# A nanobody against a DUF3567 domain-containing protein

The target was a DUF3567 domain-containing protein from Betaproteobacteria.

Target sequence: MRTIFNSDNYCVVLFPETPQGPAYEIMDKQGRREVFVDGDLAQAFKHKVSALMAEQPGEDEIDQFLAQFDGIMQTKLVFH

Starting nanobody, numbered sequentially along the chain: QVQLQESGGGLVQAGGSLRLSCAVSGIIVSRNNMYWYRQAPGKQRELVAIILKSGKIFYADSAKGRFTISRDNTKNTVYLQMDNLKPEDTAVYYCNADYGDKNYWGQGTQVTVSS

Modelled complex:
Amino acid sequence: MRTIFNSDNYCVVLFPETPQGPAYEIMDKQGRREVFVDGDLAQAFKHKVSALMAEQPGEDEIDQFLAQFDGIMQTKLVFH
Amino acid sequence: QVQLQESGGGLVQAGGSLRLSCAVSGIIVSRNNMYWYRQAPGKQRELVAIILKSGKIFYADSAKGRFTISRDNTKNTVYLQMDNLKPEDTAVYYCNADYGDKNYWGQGTQVTVSS
Repeated sequence: MRTIFNSDNYCVVLFPETPQGPAYEIMDKQGRREVFVDGDLAQAFKHKVSALMAEQPGEDEIDQFLAQFDGIMQTKLVFH
Repeated sequence: QVQLQESGGGLVQAGGSLRLSCAVSGIIVSRNNMYWYRQAPGKQRELVAIILKSGKIFYADSAKGRFTISRDNTKNTVYLQMDNLKPEDTAVYYCNADYGDKNYWGQGTQVTVSS
């Protein structure tokens, strides 16, 4: 595992070798909570992070992105 | 070329409903992750809903229980059904897609919810 982002507000850890591919842990330091992201959602997260990093973002921009993604992680799956 | 075009926005009273559409060309909606974002005046753009290529769906807290993302593969179109609208939902709504190593955006459609 490897820390890929660490600010006063968030820490993101990459787990490169899970059976479902790479996974992430997103730690919200201010909220004292964490979310484990794997499978298809981890792939979506990776794509969004890659697009964000191509724009050479500041730390505040990365924090804002993580706050939005963290909020999404707390949403229950919709039953079909 | 990948193109996304939103429609269906407008003025609606609080408690009302709207259905936004995102017509997509250049990629297949059922094979790509699709997103809805919104941006209120003076605020940063925020993620509202996700439909992954697998069919899994996620919502922001502000949308949960009121908004429904869906897709119609025969029309290559993504929808956002918005119910019980509140003045706080007033924003420009953007359709977004991942394709390759880039993100593609529509031009946006204005939603205005009056009290």

All structures and binding effects here are model predictions, and experiments might show something different.

## The loops facing target D40 through A51

Round 1 made two swaps in the binder, Y35→W in CDR1 and D101→Y in CDR3. The pair was predicted to be helpful and became the incumbent, the best design so far. Y35 had rested against target K48, and the larger tryptophan kept that contact while also reaching target F69. D101 had made no lasting contact, whereas the tyrosine lay against target S50. The added aromatic surface plausibly outweighed two lost contacts, binder Q44 with target Q64 and binder L52 with target L41, though this round could not apportion the credit.

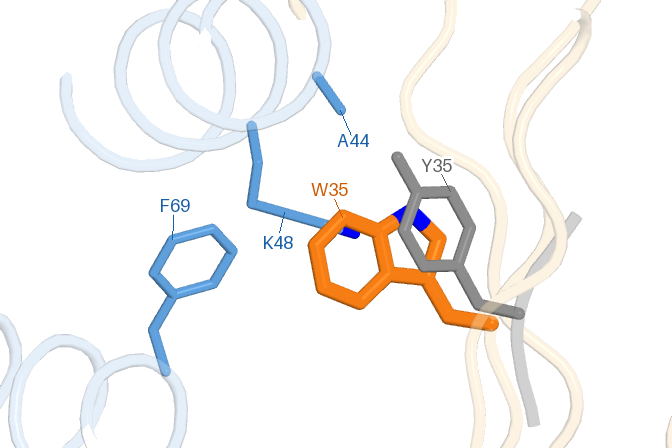
Y35→W beside target A44, K48 and F69, with the old side chain in gray, the new one in orange and target residues in blue. In every panel, a dashed line is a polar contact in that particular model; the discussion ignores those that don't recur across predictions.

Round 2 tried D98→K and Y99→D in CDR3, which the calculation strongly disfavored. Binder D98 had formed a salt bridge with target K48, while Y99 had no stable partner. The variant could not be placed reliably on the target, so its contacts were unknown. Putting a positive charge beside K48 was a likely cause, although Y99→D may have contributed.

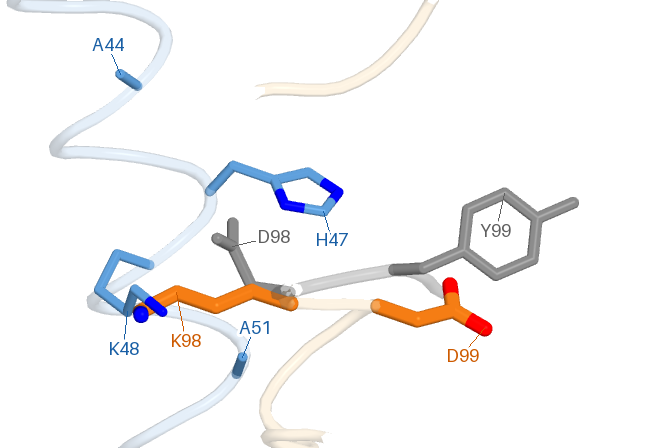
D98→K and Y99→D laid onto the incumbent's pose, with target A44, H47, K48 and A51.

In round 3, L52→K in CDR2 came with Y99→R. Together they were expected to hurt badly. Binder L52 had sat against target D40, and after the swaps the binding mode was uncertain. A lysine near an aspartate looks attractive, but it also carries a charge that is costly to shield from water. Either swap could have been responsible.

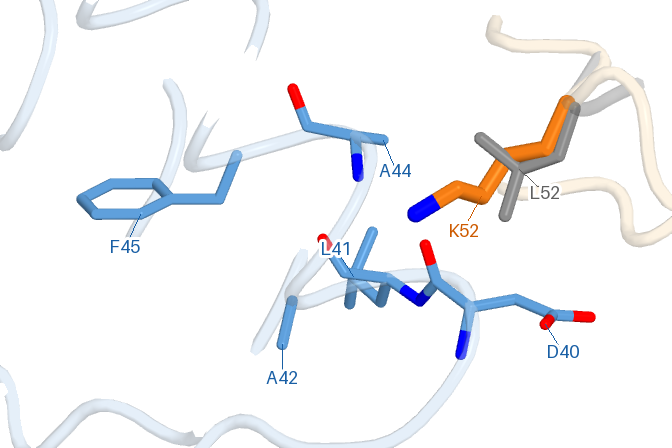
L52→K laid onto the incumbent's pose, with target D40, L41, A42, A44 and F45.

Round 4 paired D98→K with N103→S, and this variant was predicted to bind far more weakly. Both original side chains had engaged target K48, D98 through its salt bridge and N103 through a hydrogen bond. No dependable arrangement emerged without them. The lysine shared with round 2 was the natural suspect, but it was never tested alone.

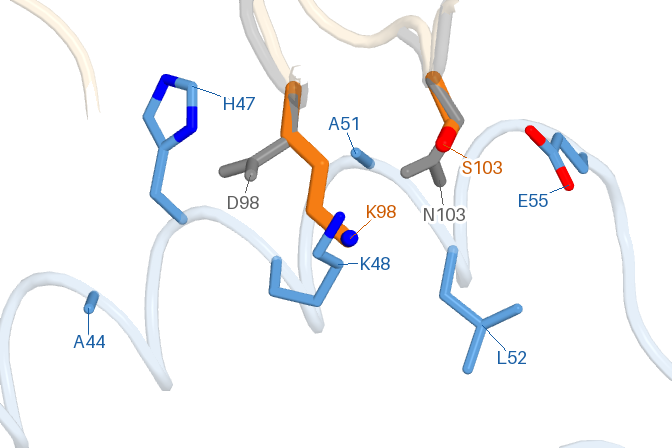
D98→K and N103→S laid onto the incumbent's pose, with target A44, H47, K48, A51, L52 and E55.

N96→R, the single swap of round 5, was predicted to be highly deleterious. Binder N96 had hydrogen-bonded to target K48, and the arginine variant had no well-defined position on the target. Asparagine offers an oxygen to a lysine's ammonium group, while arginine offers bulk and a like charge, which probably suited this spot poorly.

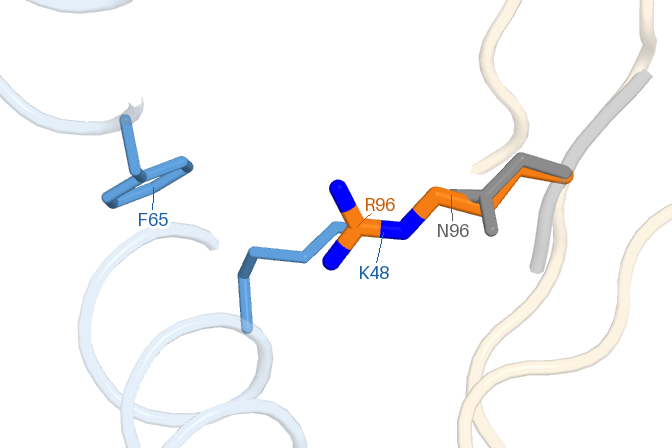
N96→R laid onto the incumbent's pose, with target K48 and F65.

Round 6 combined W35→R with Y101→F and was strongly disfavored by the calculation. Binder W35 had covered target K48 and F69, and Y101 had touched target S50; the new contacts could not be established. Y101→F removed only a hydroxyl, whereas W35→R replaced a broad ring with another positive charge near K48. Chemistry pointed to the arginine, without proving it.

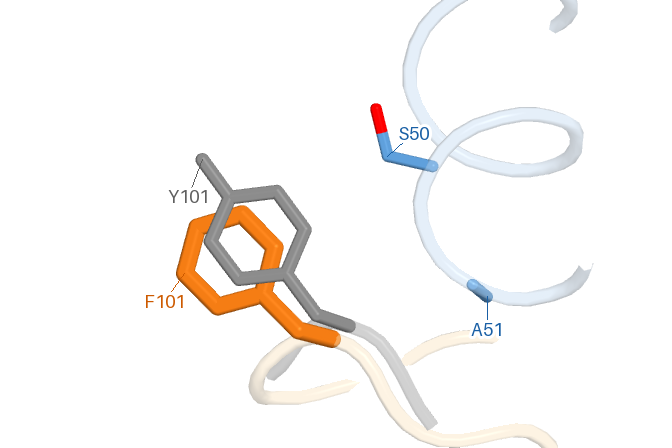
Y101→F laid onto the incumbent's pose, with target S50 and A51.

Round 7 made D98→Y alone, a swap predicted to be very harmful. The aspartate's salt bridge to target K48 was no longer possible, and the model left the complex unresolved. Because tyrosine is uncharged, repulsion was evidently not the only way to lose here. The missing carboxylate, the added bulk or both may have mattered.

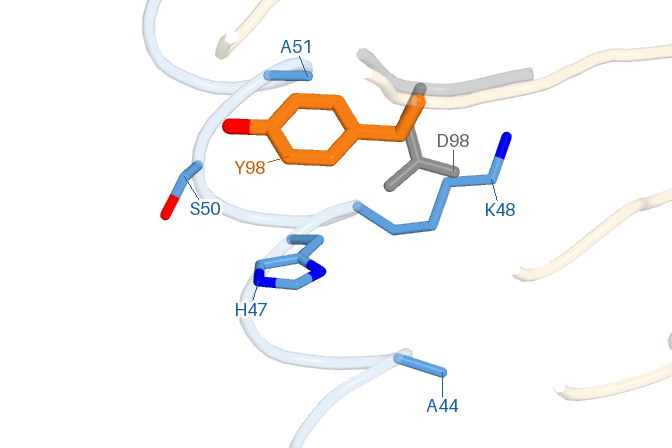
D98→Y beside target A44, H47, K48, S50 and A51.

## CDR2 near target D40 and I72

Round 8 introduced S54→L, which was predicted to be roughly neutral. Binder S54 had hydrogen-bonded to target D40, which the leucine merely grazed, and binder L47 lost its contact with target I72. The serine's bond thus seemed dispensable, perhaps because water could take its place. The incumbent was kept.

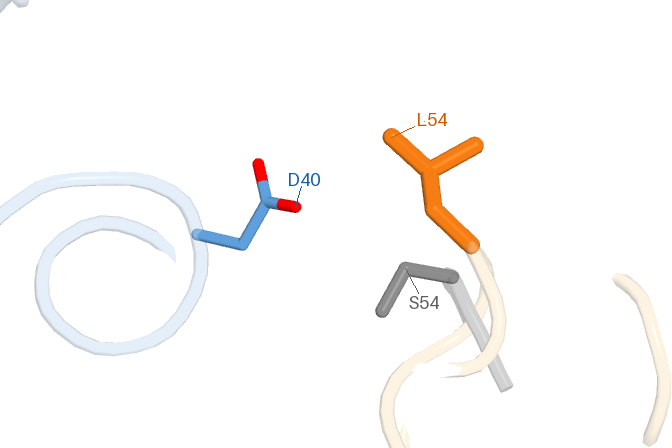
S54→L beside target D40.

Y59→S, in round 9, was expected neither to help nor to hurt much, and it was not adopted. Binder Y59 had only brushed target I72, and the serine made similarly faint contact with target I72 and T75. An aromatic ring that covered so little of the target apparently contributed little.

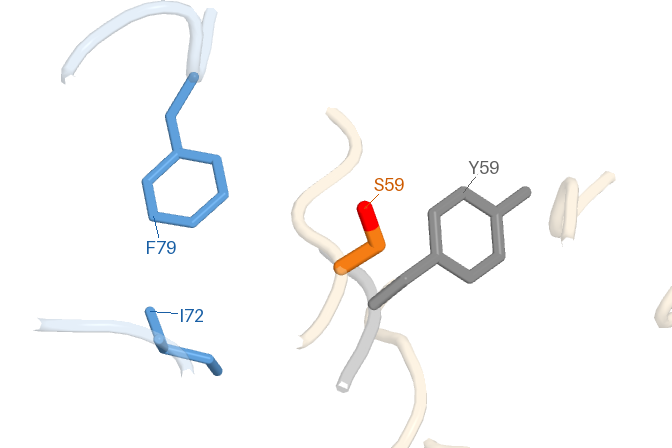
Y59→S beside target I72 and F79.

Round 10 tested L52→R by itself. The variant was predicted to bind much more weakly. The leucine had leaned on target D40, but with arginine no trustworthy complex was found. As in round 3, a nearby acid was no guarantee of a salt bridge. Binder position 52 probably needed a compact, nonpolar side chain.

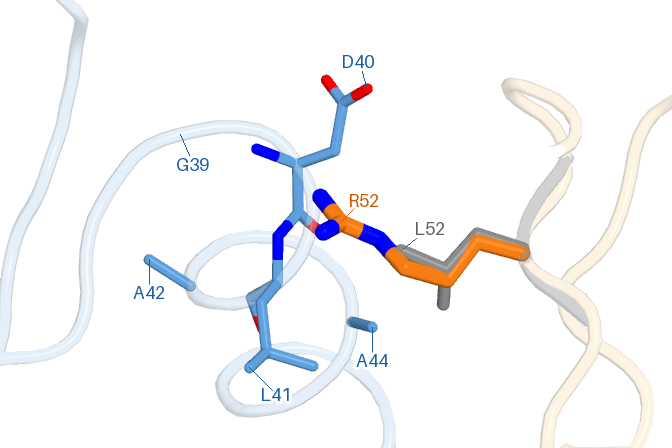
L52→R laid onto the incumbent's pose, with target G39, D40, L41, A42 and A44.

## CDR1 and CDR3 beside target A44 and K48

Round 11 made N33→D in CDR1, which was predicted to be beneficial and gave the new incumbent. Binder N33 had scarcely reached target A44, while the aspartate settled against it. That contact alone explained little, since the two side chains are nearly the same size and alanine has no charge. A longer-range attraction to target K48 was possible, but no salt bridge appeared.

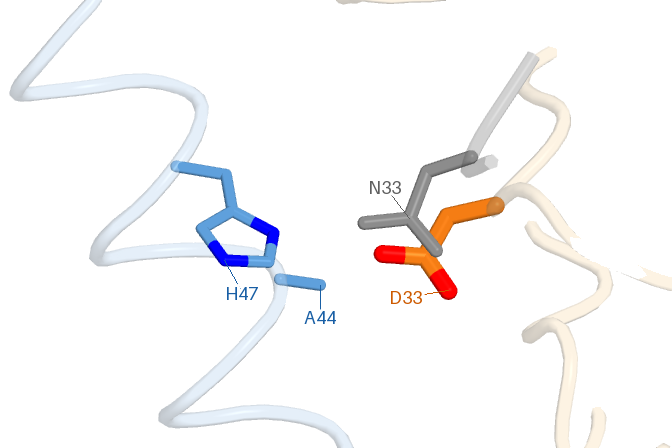
N33→D beside target A44 and H47.

The swap in round 12 was W35→Y, and the calculation disfavored it heavily. Binder W35 had by now spanned target A44, K48 and F69, whereas tyrosine retained only K48. Binder L47 also lost a backbone hydrogen bond with target Q68, and binder A60 parted from target G71. A new salt bridge between binder K56 and target D40 did not compensate. This single swap isolated the value of tryptophan, whose double ring probably helped seat the neighbouring framework too.

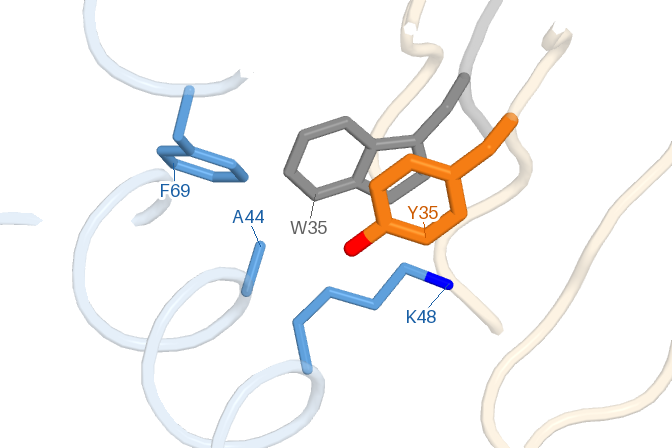
W35→Y beside target A44, K48 and F69.

Round 13 tried D98→P, which was expected to hurt. In this incumbent, binder D98 had lain against target H47 and K48, with no salt bridge evident. Proline kept only the K48 contact, while binder Y37 gained a hydrogen bond to that lysine. The penalty was milder than with the earlier lysine and tyrosine variants, suggesting that a compact residue fitted tolerably but that aspartate still suited the site best.

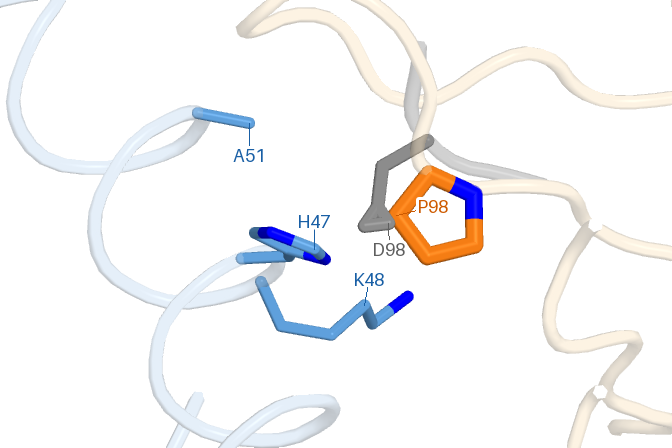
D98→P beside target H47, K48 and A51.

## The span from target D40 to I72

Round 14 joined S54→E with N103→T. The calculation favored the pair, and both were carried forward. Binder position 54 traded its hydrogen bond to target D40 for a contact that brought two negative charges close together. Position 103 gave up its hydrogen bond to target K48 and only skimmed target A51. Neither change explained the gain directly. Elsewhere, however, binder Y37 came to rest on K48 and binder K56 formed a salt bridge with D40, so the benefit may have come through these neighbours.

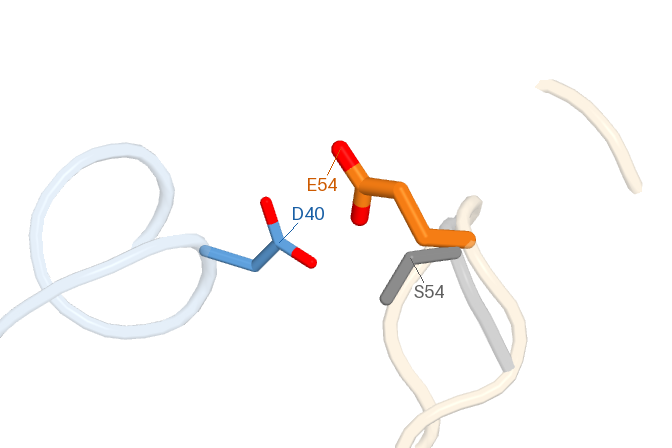
S54→E beside target D40.

In round 15, W35→Y was combined with K56→I, and the result was predicted to be severely deleterious. Binder W35 had contacted target A44, K48 and F69, and binder K56 had paired with target D40. The variant's placement was too uncertain to read. W35→Y had already been very costly alone, so this round could not establish what the K56 salt bridge was worth.

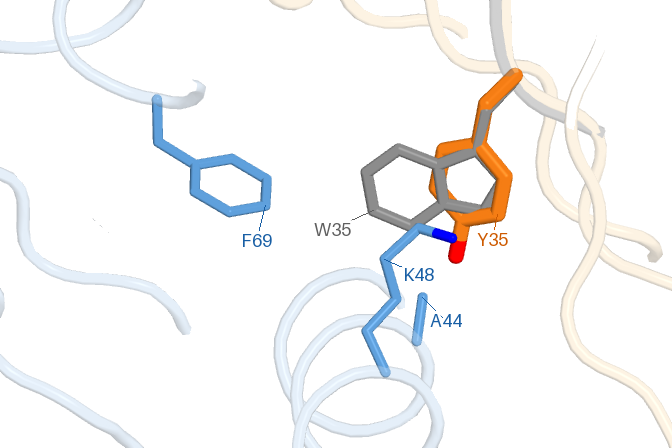
W35→Y laid onto the incumbent's pose, with target A44, K48 and F69.

Round 16 made E54→S and F58→Y in CDR2, a combination predicted to be harmful. Serine restored the hydrogen bond to target D40 and removed the like-charge pairing. Tyrosine touched target L41 as phenylalanine had, and binder D33 regained contact with target A44. These contacts did not account for the loss. The glutamate may have been useful, or the new hydroxyl may have been unwelcome beside a hydrophobic patch.

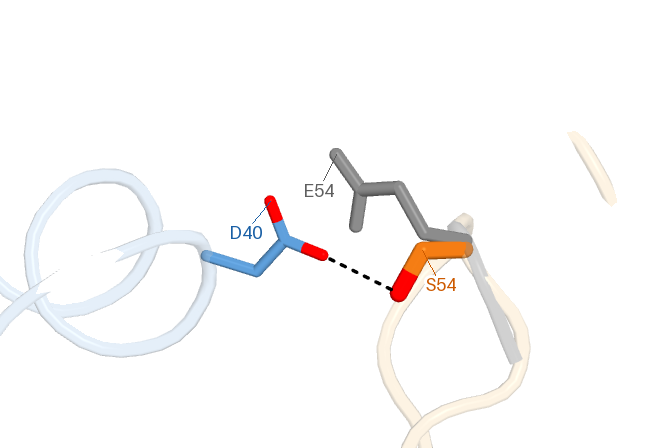
E54→S beside target D40.

Round 17 brought I50→V and F58→L, also in CDR2. This variant was predicted to bind more tightly and replaced the incumbent. Binder I50 had made slight contact with target L41, and the valine made none that persisted. F58 had contacted only L41, while leucine reached both target L41 and I72. Binder L52 also regained L41, and binder D33 met target A44. The smaller side chains may have let the surfaces nest more closely, though neither swap was tested separately.

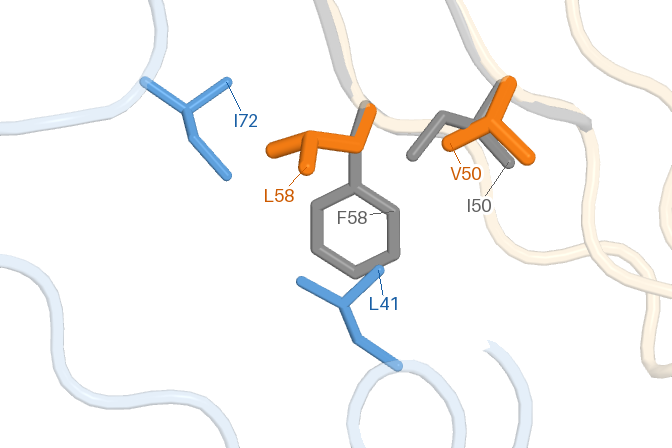
F58→L and I50→V beside target L41 and I72.

## The interface as a whole

The round 17 design was the best overall. It carried N33→D, Y35→W, I50→V, S54→E, F58→L, D101→Y and N103→T, and was predicted to bind far more tightly than the start, with a confidently modelled interface.

Final nanobody: QVQLQESGGGLVQAGGSLRLSCAVSGIIVSRNDMWWYRQAPGKQRELVAVILKEGKILYADSAKGRFTISRDNTKNTVYLQMDNLKPEDTAVYYCNADYGYKTYWGQGTQVTVSS

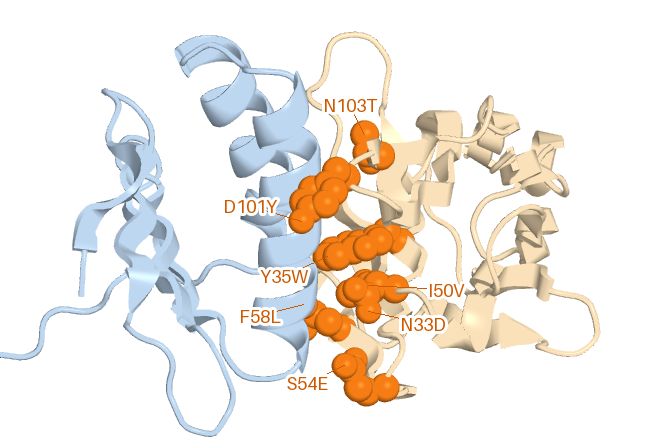
The whole final complex, with the target in pale blue, the binder in pale orange and side chains that differ from the start as orange spheres.

The predictions favored a binder organized around target K48. That meant a broad tryptophan at binder position 35, also covering target A44 and F69, with N96 accepting a hydrogen bond from the lysine and D98 supplying a countercharge. Aspartate was preferred to asparagine at binder position 33. Binder Y101 added contact with target S50, and framework residues Y37, Q44, L47, A60 and D61 lined the target's stretch from Q64 to G71.

In CDR2, the predictions favored leucine at position 52 against target D40 and L41, and the V50 and L58 pair, with L58 bridging target L41 and I72. E54 and T103 were supported only together, while binder positions 54 and 59 each tolerated a very different side chain.

The calculations argued against shrinking W35, replacing D98, or placing arginine or lysine at binder positions 35, 52, 96 or 98, although only the arginines at 52 and 96 were tested alone. Near target D40, the positive charge that fitted in the modelled complex was binder K56, with position 52 left nonpolar.